Nanobody mutations against a Desulfovibrionaceae molybdenum-binding protein

The target is the HTH domain of a molybdenum-binding protein from Desulfovibrionaceae.

Target sequence: MKQERFKLRLKLWIDADGENAFGPGSAALLKGVEETGSLAGAARALGMSYRAAWGRVRKIEARLGEAVLRKRGGNKAGYELTARGHAMLVAYEALFEEMDTLAQARFQELFASPESAGRVRDE

Starting nanobody, numbered sequentially along the chain: QVQLQESGGGLVQAGGSLRLSCAASRSISDFSSLNWYRQPPGMQRELVATIFRRGTTLYADSVKGRFTISRDRARNTVYLQMNSLKPEDTGVYYCNAGNTDIETGEYDSYWGQGTQVTVSS

Folding the sequences together gives this model.
């Protein structure tokens, strides 16, 4: 990426009953659990305390009305996503990636690459 | 570092077909989306077709039913099959790969050099 002065940055949240239920932080946390096999590992990767990570998990579960994490079978040291937690993460990632791609394309059109910051004032 | 190289452009009569290829220097599975853009003469660049990481596709209305985007992960290559070409499809076609960081919202984008498609009547 070169010469562009302006960049579009997108964030996406899903509310349940007027409250934030799932967003960038929630997705990053669940992905971290999937990648590291533990909530502690996910929390460390995100610069969160373990207590804060659990607080976020409980908030997600309260808003969804379902568990998103469970202990690994036969291994008491780690957690894994429930089927619901995995489905939510996958759906959020797909939604965000698709919307971001469209938003970036539209940003290019409205802000006229390569020399533009949306500034074609006298044309 | 990602390098994208388009090929397959050229001159074709209206009603004809072309297949564009875009070779990537690393795994195309690494990207959130793989895209074809085009820039018609004297106009701004526009999105033509997208294939997302999970296989869903999207097309500009002007090319629906005529163009097909596809990929071959083993060859790290993205294709655009263009059928029933019209003079309005004339332009430079660019391959593009996008990657989204879900937490920060940052978007990284990589562009090929472009390949000319000219549709004569």
């Amino acid at each position: 990426m070169k010469q562009e002065r302006f960049k579009l940055r997108l964030k996406l949240w899903i509310d349940a009953d007027g409250e934030n239920a799932f967003g960038p932080g929630s997705a990053a946390l669940l992905k971290g659990v999937e990648e590291t096999g533990s909530l502690a590992g996910a929390a460390r990767a995100l610069g969160m305390s373990y207590r804060a990570a659990w607080g976020r998990v409980r908030k997600i579960e309260a808003r969804l009305g379902e568990a998103v994490l469970r202990k690994r079978g036969g291994n008491k040291a780690g957690y894994e996503l429930t089927a619901r937690g995995h489905a939510m993460l996958v759906a959020y990632e797909a939604l965000f990636e698709e919307m971001d791609t469209l938003a970036q394309a539209r940003f290019q059109e409205l802000f006229a690459s390569p020399e533009s910051a949306g500034r074609v004032r006298d044309e | 570092q990602v390098q994208l190289q388009e090929s397959g452009g050229g001159l074709v009569q209206a009603g004809g077909s072309l297949r564009l290829s875009c070779a990537a220097s690393r795994s195309i599975s690494d990207f959130s989306s793989l895209n074809w853009y085009r820039q018609p003469p004297g106009m701004q660049r526009e999105l033509v077709a997208t294939i997302f990481r999970r296989g869903t596709t999207l097309y500009a209305d002007s090319v629906k039913g005529r163009f097909t985007i596809s990929r071959d992960r083993a060859r790290n290559t993205v294709y655009l099959q263009m059928n029933s070409l019209k003079p309005e499809d004339t332009g430079v076609y660019y391959c593009n790969a996008g990657n989204t960081d879900i937490e920060t919202g940052e978007y990284d984008s990589y562009w090929g050099q472009g390949t000319q498609v000219t549709v004569s009547s």

All structures and binding effects here are computed estimates that would need confirming by experiment.

1. Against the target, the T50L variant is predicted to perform on par with the running best, which for now is the starting design. Binder T50, in CDR2, only grazes target T101, and leucine does little more, brushing L102 as well. Binder F52 picks up target L102, but framework residues Y37 and L47 lose target A105. The gains and losses may simply cancel, and threonine stays.

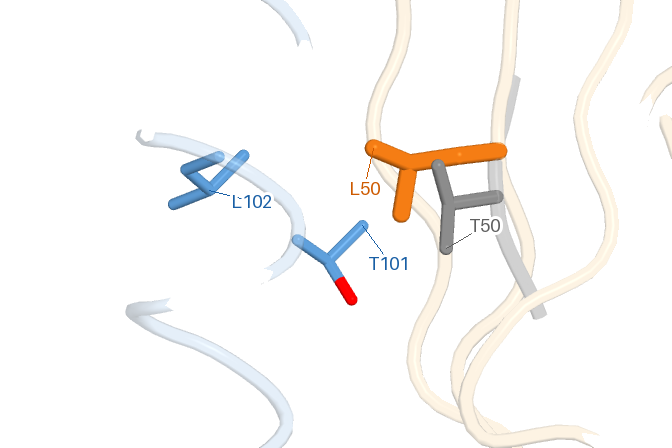
T50L beside target T101 and L102, with the old side chain in gray, the new one in orange and target residues in blue. Only one of the repeated predictions is pictured each time, with dashes for its possible hydrogen bonds; a bond that most other predictions lack is treated as absent in the text.

2. S32A in the binder: likely a poorer binder than the running best, going by the prediction. This CDR1 residue rests against target E97 as either serine or alanine, so the contacts don't explain the drop. A hydroxyl may be a better neighbor for a carboxylate than a bare methyl group is. Serine stays.

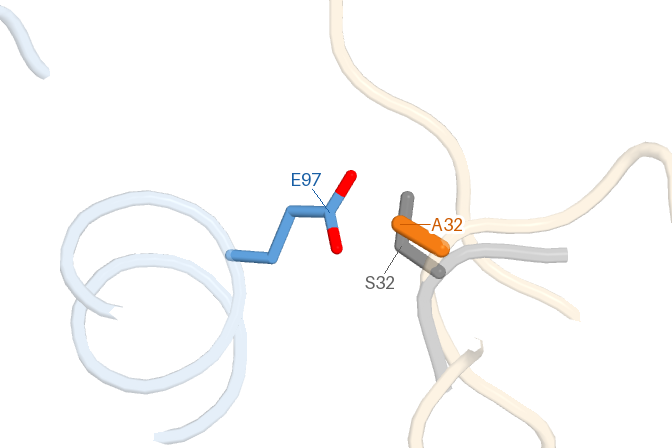
S32A next to target E97.

3. S33K+R54L+E106W+Y107N: predicted binding deteriorates sharply versus the running best. The candidate has no reliable modelled placement on the target, so we only know what it gives up: binder S33's hydrogen bond to target T101, the salt bridges from binder R54 and E106 to target E93 and R9, and binder Y107's contact with target Q104. All three CDRs are disturbed together, and no single mutation can be blamed. None is kept.

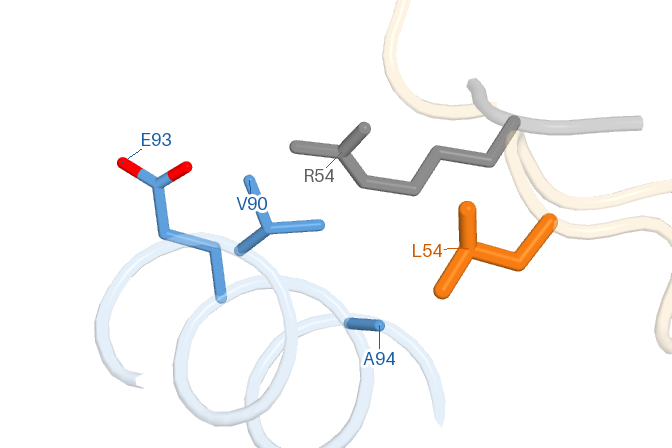
R54L with target V90, E93 and A94.

4. Against the target, the T100S variant is predicted to perform better than the running best. Binder T100, in CDR3, lies against target F96 and hydrogen-bonds to target D100. Serine keeps both interactions and also nestles against that aspartate. My reading is that the hydroxyl does the useful work, and that removing threonine's methyl lets it settle into a tight spot. T100S is carried forward.

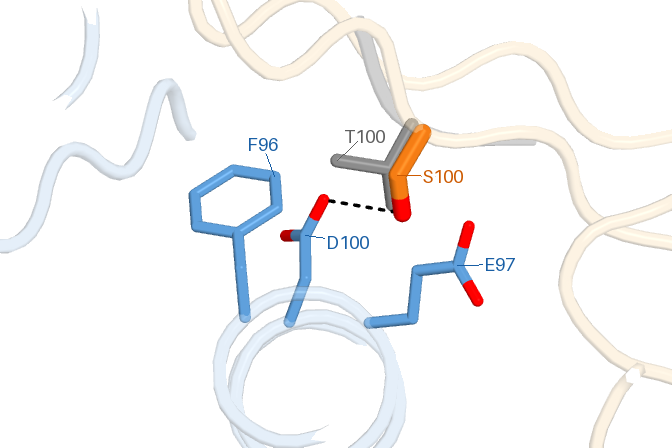
T100S among target F96, E97 and D100.

5. Y107I in the binder: predicted to be a poorer binder than the running best. The CDR3 tyrosine leans on target Q104, whereas isoleucine meets target D100 and loses the glutamine. A new contact between binder I102 and target P24 does not make up the difference. A broad aromatic ring probably covers this polar stretch of helix better than a short, branched hydrocarbon. Tyrosine stays.

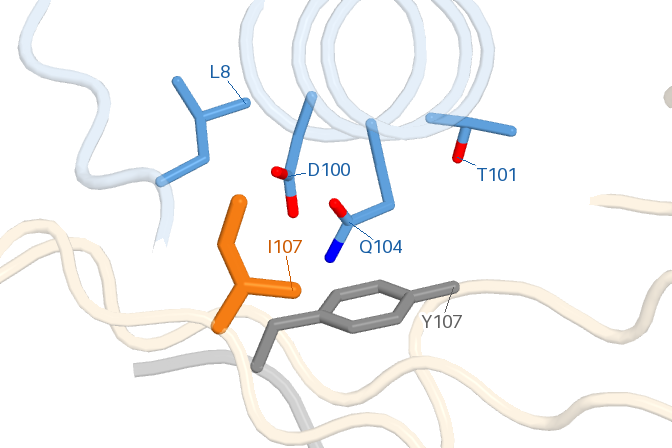
Y107I with target L8, D100, T101 and Q104.

6. F52M+L58N+S100D+Y107A: modelled binding falls far below the running best. No trustworthy bound arrangement emerges. The candidate replaces the binder's F52, L58 and Y107, which cover target E98, T101, L102 and Q104. It also puts a carboxylate at binder position 100, where a hydroxyl was bonding to the target's own D100. Lost packing and charge repulsion are both plausible causes, but they can't be separated here. All four mutations are dropped.

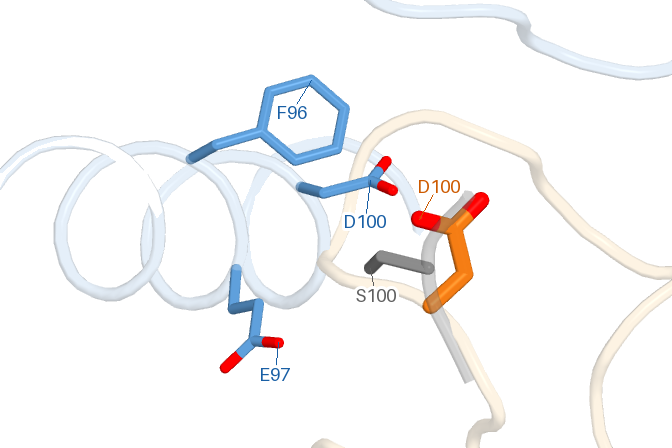
S100D near target F96, E97 and D100, with the variant laid onto the earlier design's pose.

7. Against the target, the I102A variant is expected to perform about as well as the running best. Binder I102, in CDR3, touches target Y92, E93 and F96. Alanine lets go of E93 but still reaches both aromatic residues, which suggests that isoleucine's extra bulk contributes little. With nothing gained, isoleucine stays.

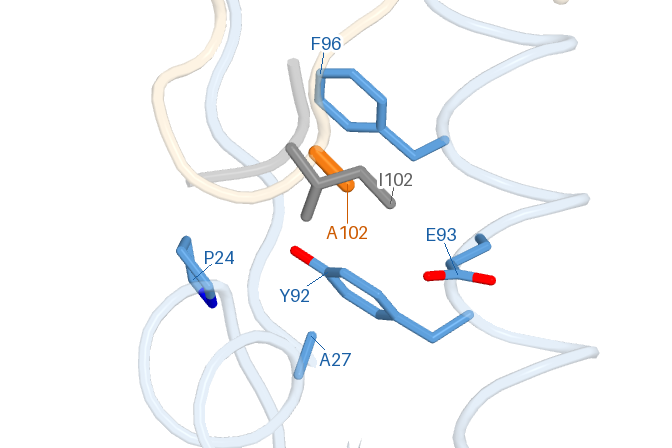
I102A with target P24, A27, Y92, E93 and F96.

8. D101R in the binder: likely a better binder than the running best, according to the model. The CDR3 aspartate only skims target F96, and arginine has no lasting target contact at all. Nearby, binder I102 gains target P24 and binder Y107 gains target D100. The benefit therefore looks indirect. The loop may sit differently, or swapping a negative charge for a positive one may suit a target helix carrying E93, E97, E98 and D100. D101R joins the running best.

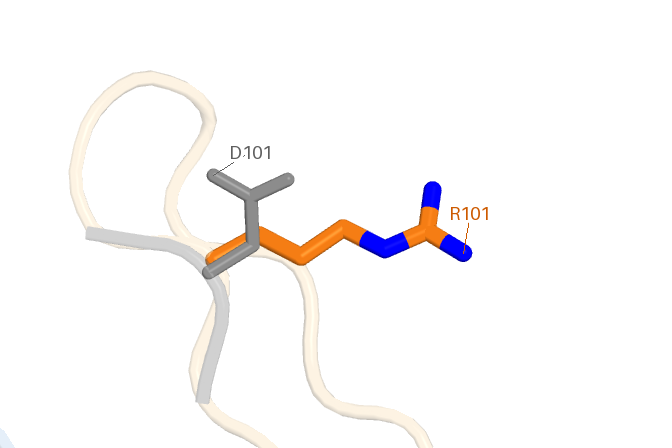
D101R, with no target residue close enough to be drawn.

9. E106D: predicted binding holds steady versus the running best. Binder E106, in CDR3, both lies against target R9 and forms a salt bridge with it. The shorter aspartate gives up the packing and keeps the bridge, so the charge pairing appears to matter more than side-chain length. The running best keeps glutamate.

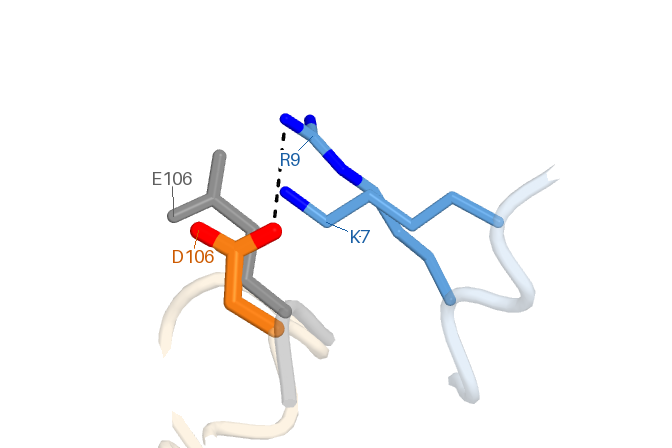
E106D near target K7 and R9.

10. Against the target, the T56L variant is predicted to match the running best. Threonine and leucine at this CDR2 position both make only glancing contact with target E98, and a hydrocarbon has little to offer a carboxylate. Elsewhere, binder S32 gains a hydrogen bond to target E97, while binder R54 loses its salt bridge to target E93. The mutation is not taken up.

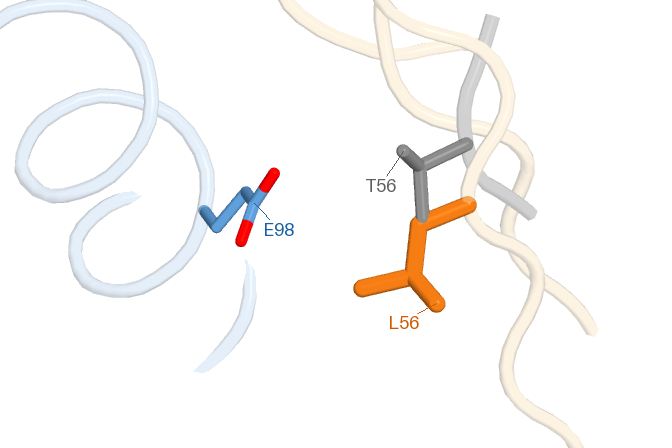
T56L beside target E98.

11. F52V in the binder: expected to be a poorer binder than the running best. The CDR2 phenylalanine spans target E98 and T101, but valine reaches only E98. Binder T50 now meets target T101 and binder T56 hydrogen-bonds to target E98, while binder Y107 loses target D100. The neighbors' new contacts apparently can't replace a large ring lying across the helix, so phenylalanine stays.

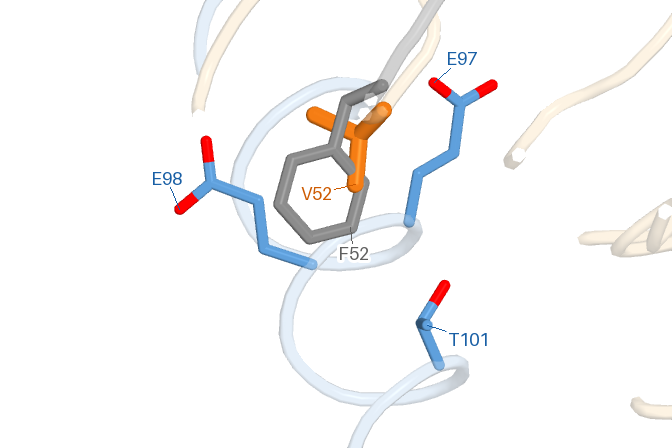
F52V with target E97, E98 and T101.

12. S100Y: computed binding deteriorates heavily versus the running best. Tyrosine still touches target F96, but the hydrogen bond to target D100 is gone and the nanobody shifts on the target. Binder S33 loses its hydrogen bond to target T101, and binder R54 and I102 come away from target V90 and P24. The ring is probably too big for this site, so the disruption spreads to the other loops. Serine stays.

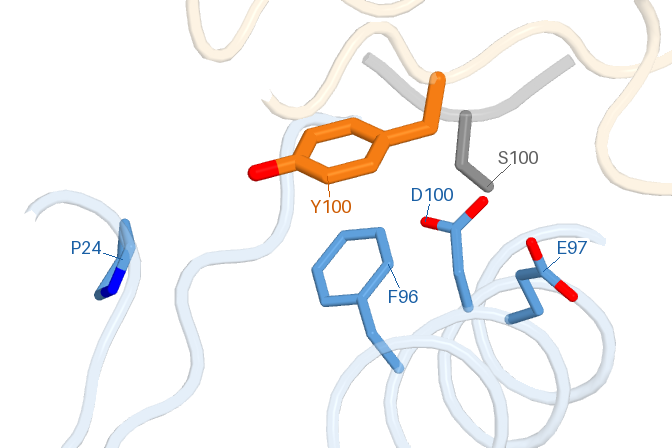
S100Y with target P24, F96, E97 and D100.

13. Against the target, the L58V variant is predicted to perform on par with the running best. Binder L58, in CDR2, sits against target L102, which the shorter valine hardly reaches. Binder S32, S100 and Y107 add contacts around target E97 and T101, and the salt bridge from binder R54 to target E93 disappears. Either these changes balance out or the leucine pairing is a modest contributor. Leucine stays.

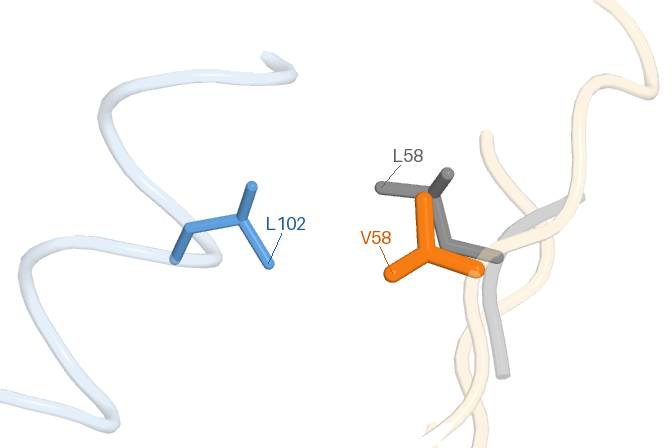
L58V next to target L102.

14. L58M in the binder: likely level with the running best, as modelled. Methionine covers target L102 just as leucine does, and nothing else changes. Together with the valine result, this suggests that the position accepts a range of nonpolar side chains. Leucine is again retained.

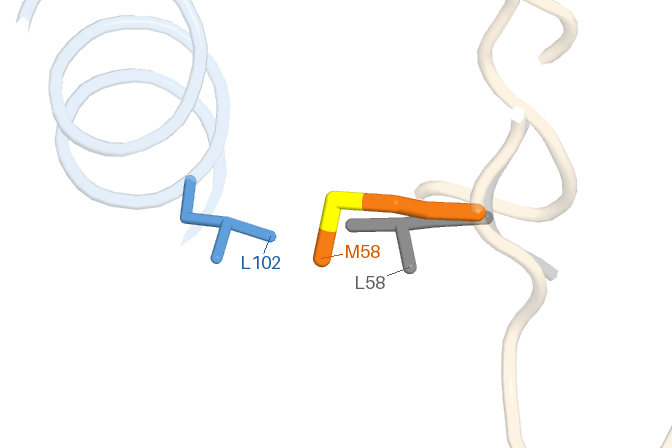
L58M next to target L102.

15. S100N: predicted binding deteriorates versus the running best. Asparagine hydrogen-bonds to target D100 and T101, but trades contact with target F96 for E97. Binder S33 loses its own hydrogen bond to target T101, and binder S32 no longer rests on target E97, although binder R54 gains a salt bridge there. The larger amide seems to make its new bond at the expense of CDR1, which fits a site with little spare room. Serine stays.

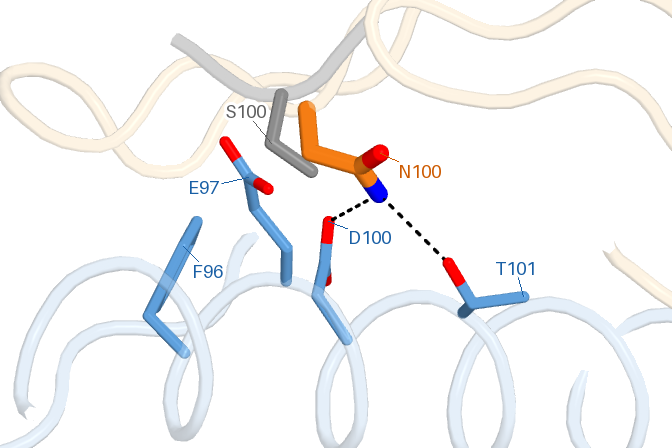
S100N among target F96, E97, D100 and T101.

16. Against the target, the T56R+E106D+Y107W+D108E variant is predicted to perform better than the running best. Binder R56 forms a salt bridge with target E98, which threonine only brushed. Binder W107 keeps tyrosine's contacts with target D100 and Q104 and extends to T101. Binder D106 preserves the bridge to target R9, and binder position 108 makes no consistent contact as either acid. Binder S32 also gains a hydrogen bond to target E97. Since E106D was neutral alone, the new charge pair and the larger ring are the likeliest contributors, but neither is tested by itself. All four mutations are carried forward.

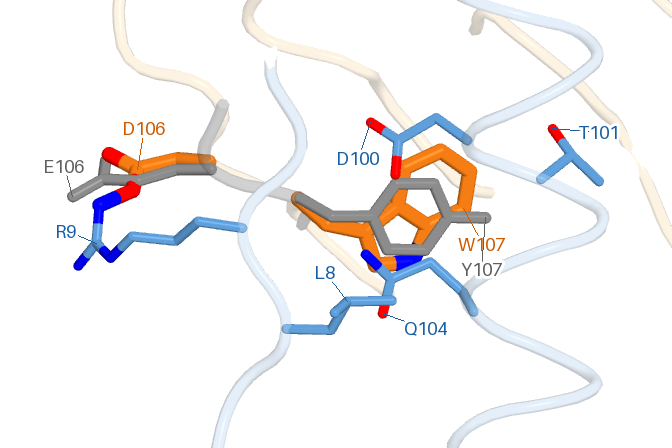
Y107W and E106D with target L8, R9, D100, T101 and Q104.

17. S33Y in the binder: predicted to be a much poorer binder than the running best. Serine at this CDR1 position hydrogen-bonds to target T101. Tyrosine still touches that threonine but bonds to target D100 instead. Meanwhile binder S32 loses its hydrogen bond to target E97, binder S100 loses contact with the same residue, and binder L58 leaves target L102. Despite new contacts for binder F52 and I102, the ring seems to wedge apart a close fit. Serine stays.

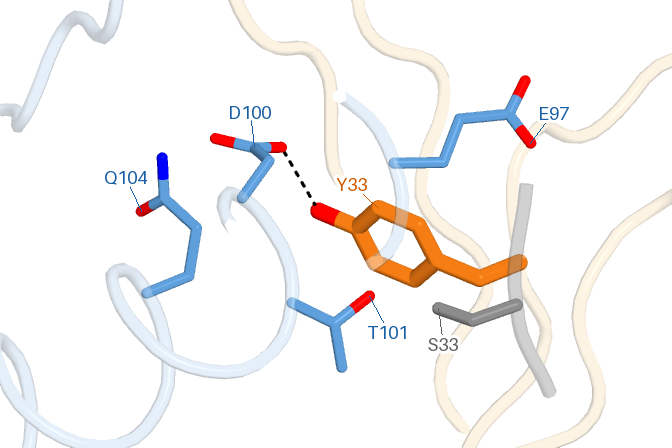
S33Y with target E97, D100, T101 and Q104.

18. S33A+F52Y+L58R+D106N: modelled binding drops steeply versus the running best. The model can't place this candidate on the target with any confidence. On the binder side, it removes the hydroxyl that bonds to target T101, adds one to the ring covering target E98 and T101, puts a charge opposite target L102 and neutralizes the partner of target R9. Any of these could contribute, and none is kept.

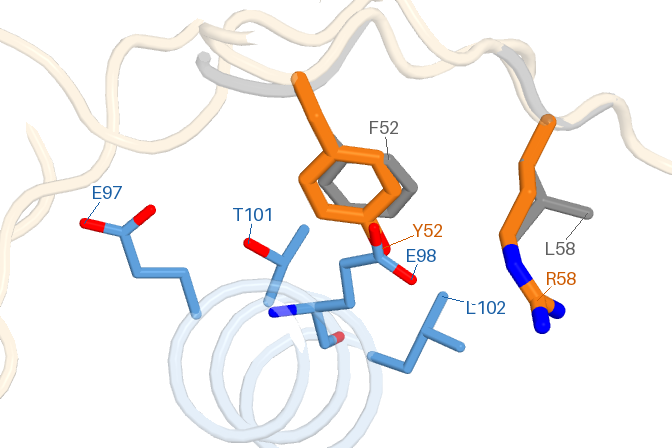
F52Y and L58R near target E97, E98, T101 and L102, with the variant laid onto the earlier design's pose.

The overall best is candidate 16, which differs from the start by T56R+T100S+D101R+E106D+Y107W+D108E. It has a confidently modelled interface and is predicted to bind far better than the starting nanobody.

Final sequence: QVQLQESGGGLVQAGGSLRLSCAASRSISDFSSLNWYRQPPGMQRELVATIFRRGRTLYADSVKGRFTISRDRARNTVYLQMNSLKPEDTGVYYCNAGNSRIETGDWESYWGQGTQVTVSS

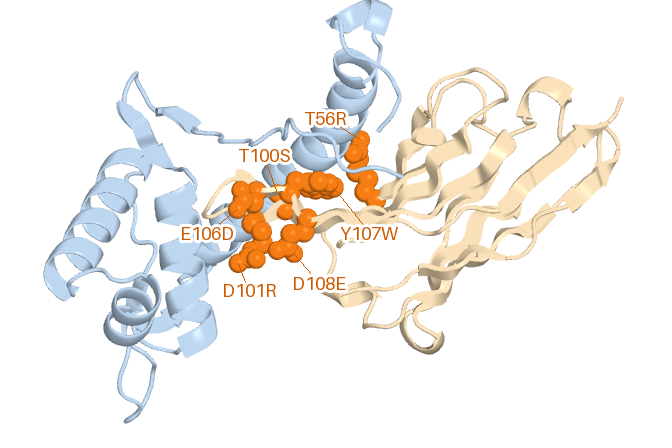
The whole final complex, with the target in pale blue, the binder in pale orange and side chains that differ from the start as orange spheres.

So what does this target want? The predictions favor a binder that fits closely along the target helix from E93 to A105, with small hydroxyl side chains at the center. Binder S33 and S100 hydrogen-bond to target T101 and D100, and binder S32 bonds to target E97. Serine is the best residue tried at each position.

Around that center, the predictions favor aromatic cover: binder F52 over target E98 and T101, and tyrosine or tryptophan at binder 107 against target Q104. Binder 58, facing target L102, tolerates leucine, valine or methionine, and binder 102 can shrink to alanine.

Charge should complement the target. In the final model, binder R53, R54 and R56 pair with target E97, E93 and E98, although the R54 bridge comes and goes in other candidates at no net predicted cost. Arginine also beats aspartate at binder 101 without a steady contact. Target R9 calls for the opposite charge, and either acid at binder 106 supplies it.

The things to avoid, on these predictions, are bulk at binder 33 or 100, loss of the hydroxyl at 32, smaller aliphatic replacements for the rings at 52 and 107, and stripping out several established interactions at once.